The target is a CsbD-like domain-containing protein from an unclassified member of the Acidobacteriota, and the sequence used may represent a single domain.

Target sequence: MNNDILKGKWNQIKGDVRGWWSNLTDDDIQRIQGDQEKFIGVLQERYGYGREKAEQELTEFLNTPENQRHRRRAS

The binding site is largely helical, combining an acidic stretch with hydrophobic side chains and nearby terminal loops. The binder is an antibody Fv, numbered sequentially along each chain.

Starting sequence: VH: QVQLQESGPGLVQPSQSLSITCTVSGFSLTDYWVHWVRQSPGKGLEWLGVILRKGNTAYNAAFISRLSISKDNSKSQVFFKMNSLQTNDTAIYFCVRLPQVYYYNSYWGQGTLVTVSA VL: DVLMTQTPLSLPVSLGDQASISCRSSQTIDLSLPFVQFEWYLQKPGQSPKLLIYKASNRASGVPDRFSGSGSGTDFTLKISRVEAADLGVYYCFQSLFGEYTFGGGTKLEIK

Modelled complex:
Amino acid sequence: MNNDILKGKWNQIKGDVRGWWSNLTDDDIQRIQGDQEKFIGVLQERYGYGREKAEQELTEFLNTPENQRHRRRAS
Amino acid sequence: QVQLQESGPGLVQPSQSLSITCTVSGFSLTDYWVHWVRQSPGKGLEWLGVILRKGNTAYNAAFISRLSISKDNSKSQVFFKMNSLQTNDTAIYFCVRLPQVYYYNSYWGQGTLVTVSA
Amino acid sequence: DVLMTQTPLSLPVSLGDQASISCRSSQTIDLSLPFVQFEWYLQKPGQSPKLLIYKASNRASGVPDRFSGSGSGTDFTLKISRVEAADLGVYYCFQSLFGEYTFGGGTKLEIK
């Protein structure tokens, strides 16, 4: 499974996702379910990112310590 | 023409703080992370911390209580500060742009030797 | 914490020999994730480290094809098919896994 680590951490992370990307709806966040490809797709849909930008923004978020995620948001 | 260059004090006395400035050129600090790595004879390469594009930081757990990284994007400078140095902190300190997703190149500064002696 | 165990610590060779360096991680490294990295670096005396291999098996720009990386999961290998004098130095593996960054302890490739 390509995203087992992300799926395993999803319940810890999904609350931070809402704060980081304010344009994502609750339905958007629910349909991700820790699936990396769905996460990228949702970011592309709501923020207009190309795939490269979406992966880079996701990588920044996932490498940001939990205690800092709610203070630094996507632009 | 990507370059990183460290500027540090050379000699530090035990219990004092170390400050190093990394000046970068050929890229923007809003686009790339900058990592800090040190090298000592006893431990080889040690990862110390990183400052991300948005200014968030992550640190090696062994250093988190005494290490602070910050930056000034407009000056293309990254600042490294480590407190409470001891003799085993003697090392060459590097600022580094490591590979990121889609950008698989590595750029290291020359390193700056910091000697901590009683 | 992800621990990276490199073996051997010292690898004496004759020029023209094959060389093999191993790196084992304490946790599975899933390279299908874009934020996960596994890299090999060479540091020659008096120089900064230089990237040889990224994502375990891809040669960095300008790296000769006598260098090859392989492995997955927890076990990774760097091979040099014919050692040249320019290849001498210390080799390090490096991983990035979900915000944790670790170098291996290094392997010194030297003339016996």

Initially, heavy-chain Trp33, Arg53 and Lys54 gather around target Glu60, while the light chain reaches target Asn2, Ile5, Gln36 and Leu62. All structures and effects on binding come from a computational model, not from measurement. Each trial is compared with the parent sequence, the best design up to that point.

## Trial 1: Three loops

Heavy-chain Tyr103Arg + light-chain Leu33Ser + light-chain Leu97Trp leaves predicted affinity about the same. Arg103 loses tyrosine's hydrogen bond to target Glu52, and Ser33 gives up packing against target Asn3 and Ile5, but Trp97 meets Ile5 more fully. These effects may cancel. The edits are not kept.

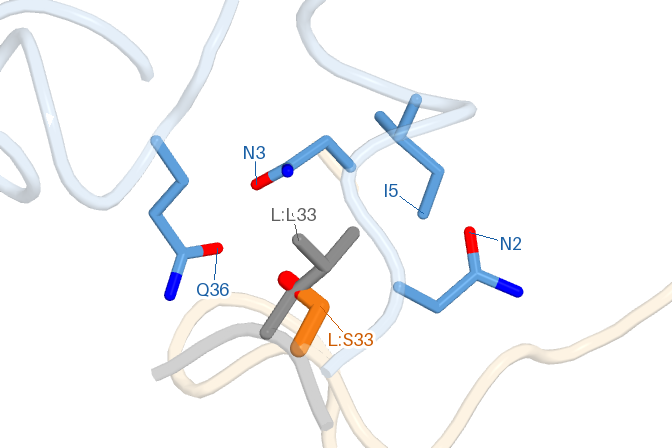
Light-chain Leu33Ser near target Asn2, Asn3, Ile5 and Gln36, with the old side chain gray, the new orange and target residues blue. Here and below, any dashes link polar atoms that lie close in one sampled model; the description keeps to bonds found in a majority of the models.

## Trial 2: Heavy-chain 102

Heavy-chain Tyr102Ser is neutral in the prediction and is set aside. Serine trades a hydrogen bond to target Glu55 for one to Glu52 and also contacts Gln56, suggesting that the aromatic ring is dispensable.

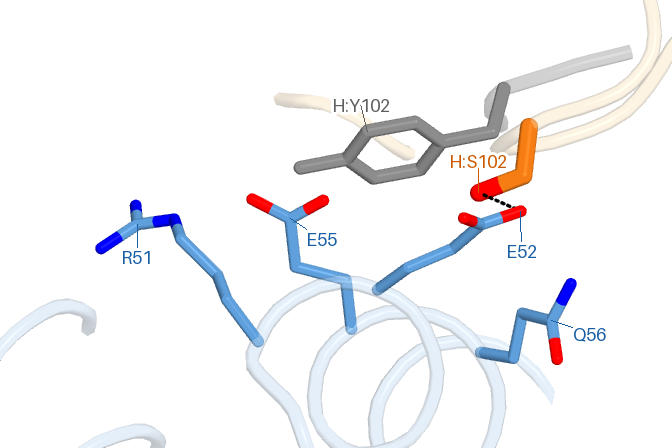
Heavy-chain Tyr102Ser beside target Glu52, Glu55 and Gln56.

## Trial 3: Heavy-chain 103

Heavy-chain Tyr103Gly produces a large predicted loss and is discarded. The model cannot place the binder reliably, so the new contacts are unknown. Tyrosine's hydrogen bond to target Glu52 also disappears in trial 1, without net cost, so glycine may instead harm the loop's shape.

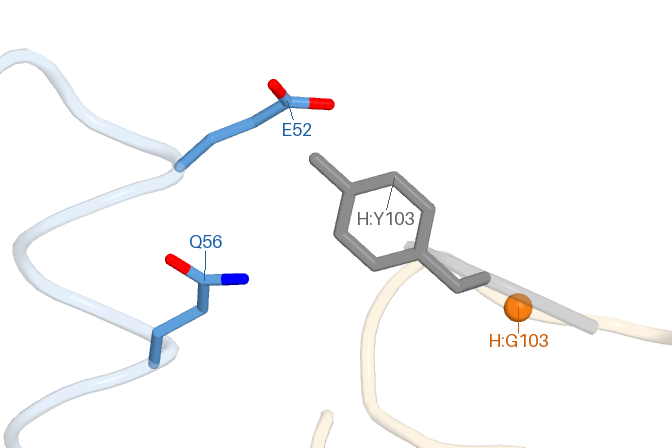
Heavy-chain Tyr103Gly with target Glu52 and Gln56.

## Trial 4: CDR-H2 and CDR-L1

Heavy-chain Gly55Gln + heavy-chain Thr57Ser + light-chain Pro34His comes out level in the prediction. Position 55 still only grazes target Arg72, and Ser57 preserves the backbone hydrogen bond to target Gln68. His34 replaces proline's packing with hydrogen bonds to target Gln36 and Glu55, without evident net benefit. The parent sequence stands.

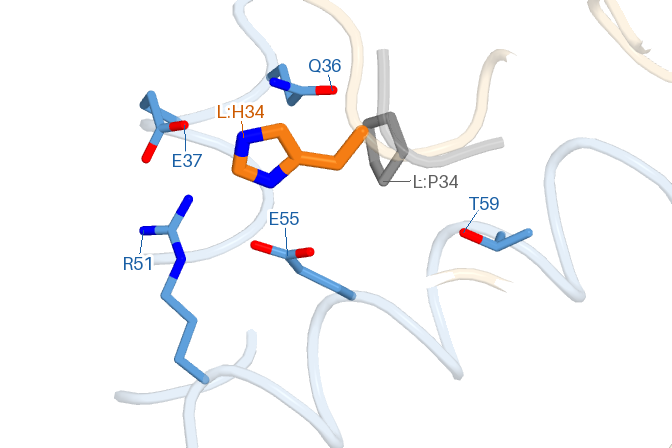
Light-chain Pro34His near target Gln36 and Glu55.

## Trial 5: Light-chain 32

With light-chain Ser32Phe, predicted affinity increases, and the edit is carried forward. Phenylalanine still lies against target Asn2 but loses serine's hydrogen bond to its backbone, while heavy-chain Arg53 loses one to target Gln56. The ring may bury more surface, although the contacts alone do not explain the gain.

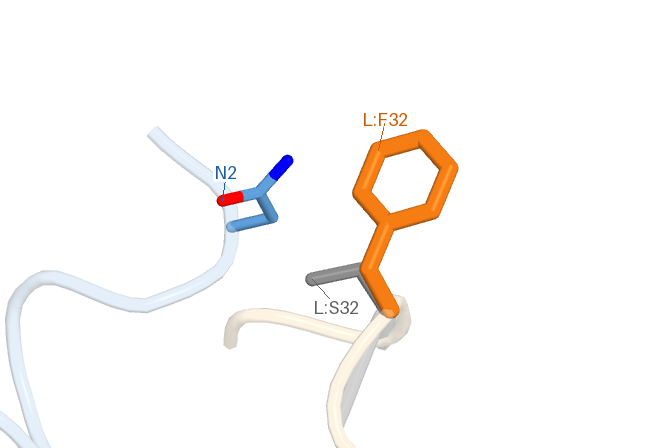
Light-chain Ser32Phe beside target Asn2.

## Trial 6: Heavy-chain 58

Heavy-chain Ala58Ser makes no appreciable difference to predicted affinity and is not adopted. Both small side chains rest against target Pro65, whose ring offers the added hydroxyl no hydrogen-bonding partner.

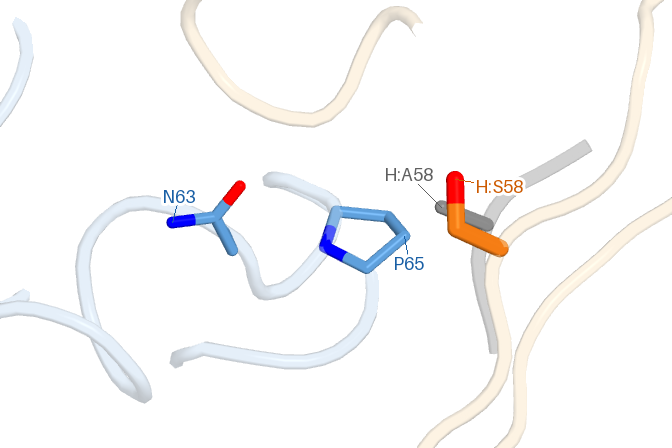
Heavy-chain Ala58Ser near target Asn63 and Pro65.

## Trial 7: Light-chain 33

Light-chain Leu33Met is about as likely to bind, by the model, as the parent sequence, which is retained. The flexible methionine extends leucine's contact with target Gln36 to Asn3, Ile5 and Leu6. Light-chain Phe32 meanwhile leaves target Asn2, perhaps offsetting this packing.

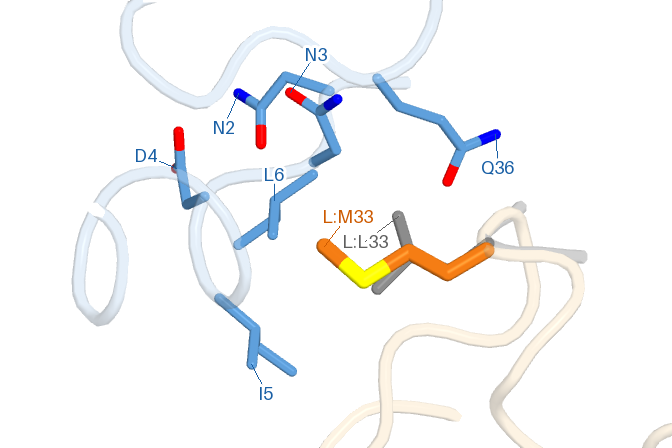
Light-chain Leu33Met among target Asn3, Ile5, Leu6 and Gln36.

## Trial 8: Light-chain 96

Light-chain Ser96His is expected to reduce affinity sharply and is rejected. Either residue only brushes target Asn63, yet the binder shifts. Heavy-chain Trp33 loses its hydrogen bond to target Glu60, and heavy-chain Lys54 its salt bridge to target Glu57. The bulkier ring may disturb the antibody's own loop packing.

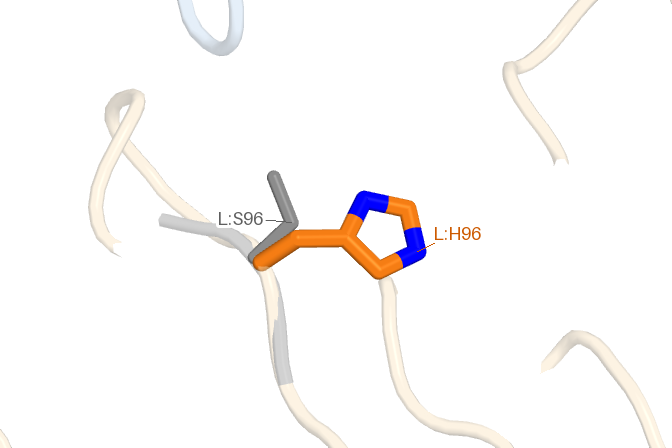
Light-chain Ser96His, with the old binder laid onto the new pose.

## Trial 9: CDR-H3 and CDR-L1

Heavy-chain Val101Trp + light-chain Leu33Thr + light-chain Pro34Ile comes out far behind in the prediction and is dropped. Trp101 spreads from target Gln56 onto Thr59 and Glu60, Thr33 exchanges packing for a backbone hydrogen bond to target Gln36, and Ile34 keeps proline's partners. The binder moves, separating heavy-chain Trp33, Leu52 and Arg53 from target Thr59, Glu60 and Glu57, respectively. Crowding by the new tryptophan is plausible but not isolated.

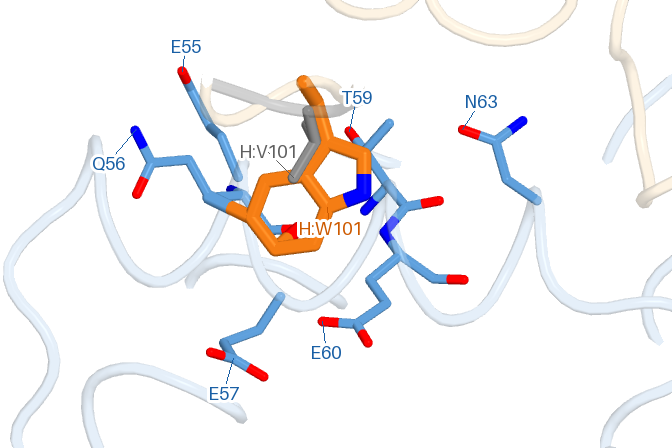
Heavy-chain Val101Trp near target Gln56, Thr59 and Glu60, with the old binder laid onto the new pose.

## Trial 10: CDR-L1 and CDR-L3

Light-chain Asp30Ile + Phe98Tyr + Gly99Ile is much less likely to bind, by the model, and is not kept. In a shifted pose, Tyr98 abandons phenylalanine's contacts with target Ile5, Leu6, Lys9 and Leu62. Ile99 loses the backbone hydrogen bond to target Asn63, and position 30 moves from target Asn2 to Met1. A hydroxyl in a hydrophobic patch or bulk in place of glycine could each be responsible.

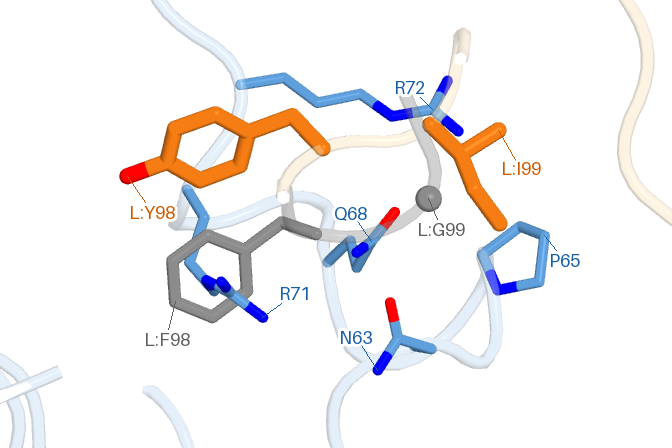
Light-chain Phe98Tyr + Gly99Ile near target Asn63 and Arg71, with the old binder laid onto the new pose.

## Trial 11: Light-chain 34

Light-chain Pro34Ile alone gives a predicted gain and joins the parent sequence. Isoleucine retains contact with target Gln36 and Glu55, reaches the hydrophobic Leu58, and forms a backbone hydrogen bond to Gln36. Its greater reach and less constrained backbone may both help. The loss in trial 9 therefore probably arises from the other edits or their combination with this one.

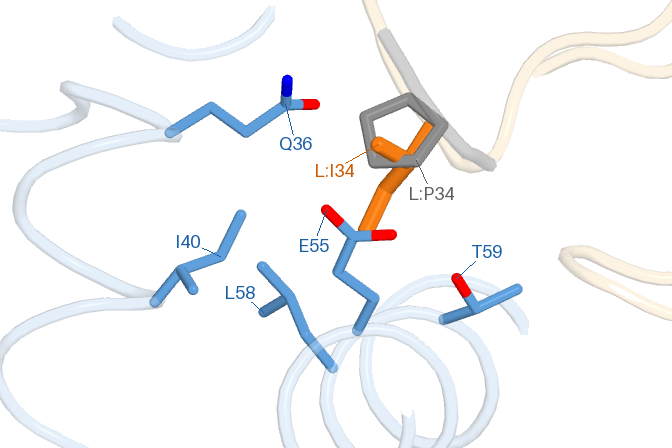
Light-chain Pro34Ile beside target Gln36, Glu55 and Leu58.

## Trial 12: CDR-H3 and CDR-L1

Heavy-chain Tyr102Gly + light-chain Asp30Trp + light-chain Phe32Tyr is expected to enhance affinity, and all three edits are kept. Trp30 covers target Asp4 and Ile5, where aspartate makes little contact, and Tyr32 gains a hydrogen bond to Asp4. Heavy-chain positions 102 and 103 lose their hydrogen bonds to target Glu55 and Glu52. A better fit at the target's N-terminus may outweigh those losses, though no single edit can be credited.

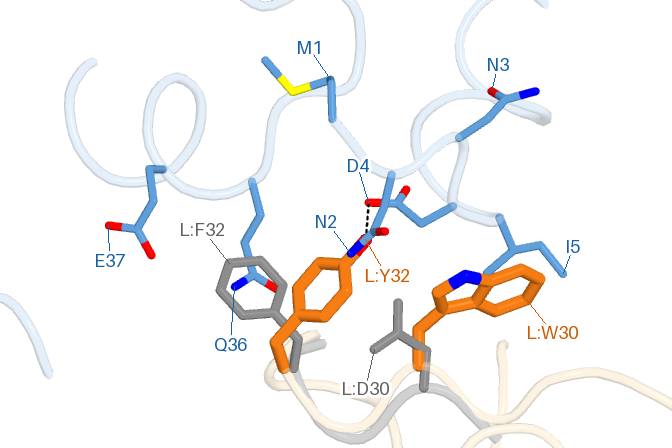
Light-chain Asp30Trp + Phe32Tyr near target Asn2, Asp4, Ile5 and Gln36.

## Trial 13: CDR-H2 and CDR-L1

With heavy-chain Arg53Lys + heavy-chain Asn56His + light-chain Trp30Asp, predicted affinity decreases, so the parent sequence stays. Lys53 keeps the salt bridge to target Glu57 but not to Glu60, and His56 trades target Gln68 for Trp20. Asp30 gives up target Asp4 and Ile5, and light-chain Tyr32 also loses Asp4. Weaker charge pairing and reduced packing may both contribute.

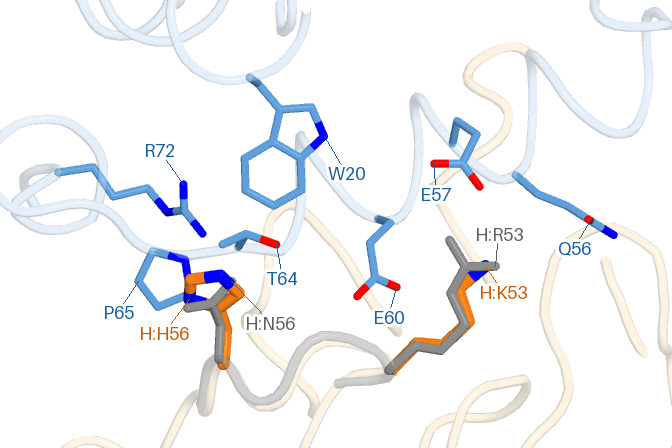
Heavy-chain Arg53Lys + Asn56His near target Trp20, Glu57, Glu60 and Thr64.

## Trial 14: Three loops

Heavy-chain Gly55Thr + light-chain Phe35Val + light-chain Leu97Phe falls behind in the prediction and is discarded. Thr55 makes no lasting contact, and Phe97 stays against target Ile5. The shorter Val35 keeps target Leu62 but loses Leu6 and Thr59, while light-chain Trp30 and Tyr32 release target Asp4. Reduced filling of the hydrophobic patch is one possible cause.

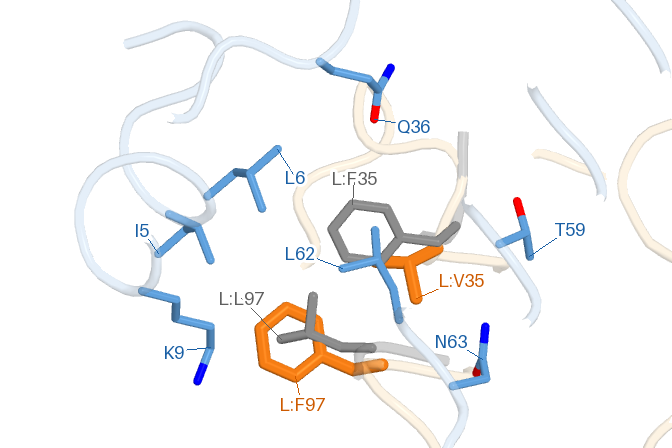
Light-chain Phe35Val + Leu97Phe among target Ile5, Leu6, Thr59 and Leu62.

## Trial 15: Heavy-chain 58

Heavy-chain Ala58Ser, repeated on the current parent sequence, again leaves predicted affinity essentially unchanged and is not retained. Serine simply preserves alanine's contact with target Pro65.

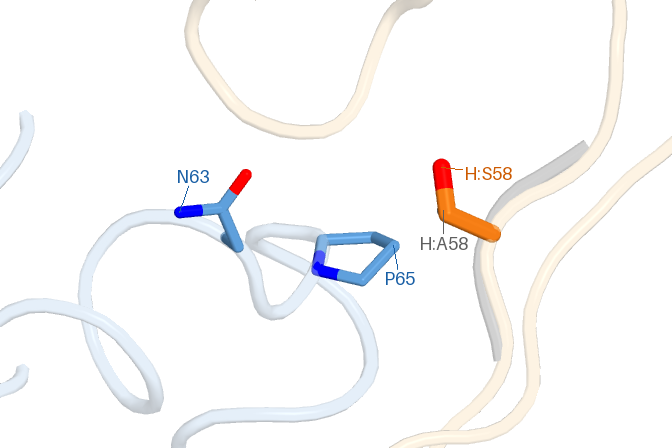
Heavy-chain Ala58Ser beside target Asn63 and Pro65.

## Trial 16: Light-chain 97

Light-chain Leu97Gly brings a predicted loss and is rejected. Removing the side chain ends its packing against target Ile5. Light-chain Trp30 and Leu33 also lose target Asp4, and light-chain Phe35 loses target Leu6, suggesting that leucine supports the neighbouring CDR-L1 contacts.

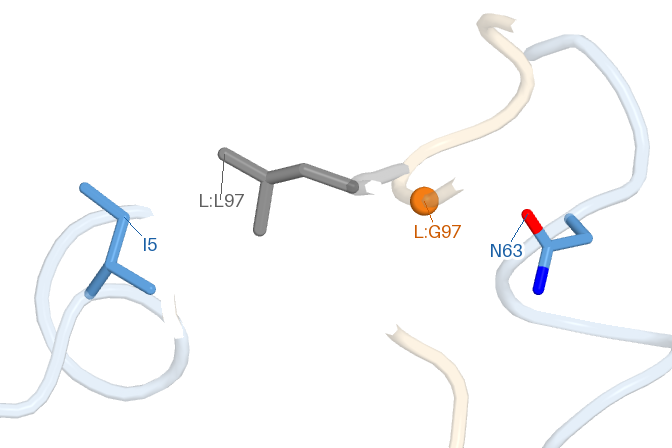
Light-chain Leu97Gly near target Ile5 and Asn63.

## Trial 17: Heavy-chain 55

Heavy-chain Gly55Glu ties with the parent sequence in the prediction and is not kept. Despite its complementary charge, glutamate only skims target Arg72, as glycine does, and forms no salt bridge.

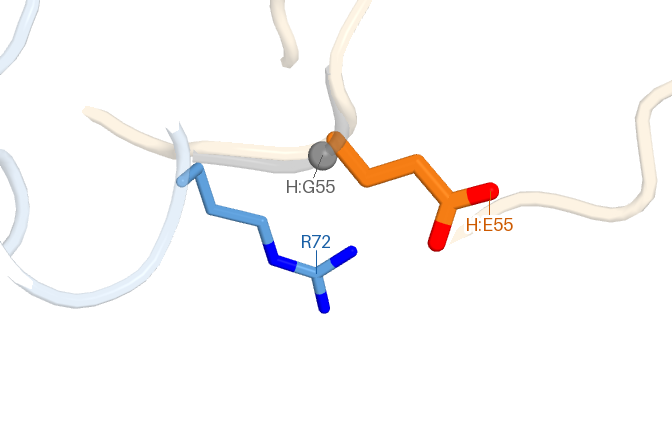
Heavy-chain Gly55Glu beside target Arg72.

## The resulting design

The best design is that of trial 12, carrying heavy-chain Tyr102Gly and light-chain Asp30Trp + Ser32Tyr + Pro34Ile. It comes out far ahead of the start in the prediction, with a confidently modelled interface.

Final sequence: VH: QVQLQESGPGLVQPSQSLSITCTVSGFSLTDYWVHWVRQSPGKGLEWLGVILRKGNTAYNAAFISRLSISKDNSKSQVFFKMNSLQTNDTAIYFCVRLPQVGYYNSYWGQGTLVTVSA VL: DVLMTQTPLSLPVSLGDQASISCRSSQTIWLYLIFVQFEWYLQKPGQSPKLLIYKASNRASGVPDRFSGSGSGTDFTLKISRVEAADLGVYYCFQSLFGEYTFGGGTKLEIK

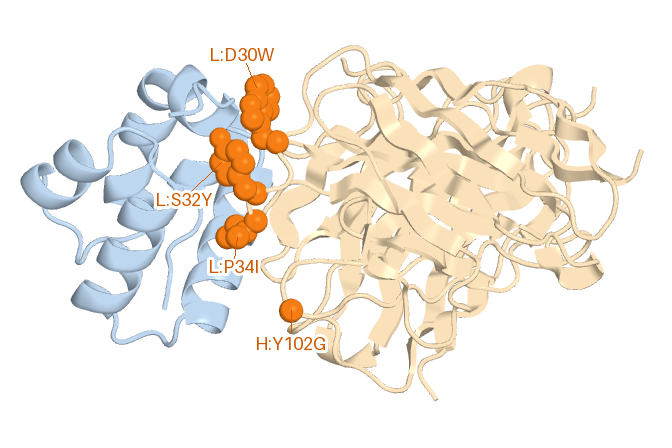
The final complex, with the target pale blue, the binder pale orange and side chains that differ from the start as orange spheres.

Against the target's acidic helix, the predictions favor keeping heavy-chain Trp33 and Leu52 for packing, with the basic Arg53 and Lys54 facing target Glu57 and Glu60. Around target Asp4, they favor aromatic residues at light-chain 30 and 32. Target Ile5, Leu6, Leu58 and Leu62 appear to need substantial hydrophobic partners, supplied by light-chain Ile34, Phe35, Leu97 and Phe98, while light-chain Gly99 and Tyr101 hydrogen-bond to target Asn63.

The edits tried at heavy-chain 55 and 58 offer no predicted advantage. The predictions disfavor glycine at heavy-chain 103 or light-chain 97 and histidine at light-chain 96. Less certainly, because those edits come in combinations, they also argue against added bulk at heavy-chain 101 or light-chain 99, a hydroxyl at light-chain 98, and a smaller side chain at light-chain 35.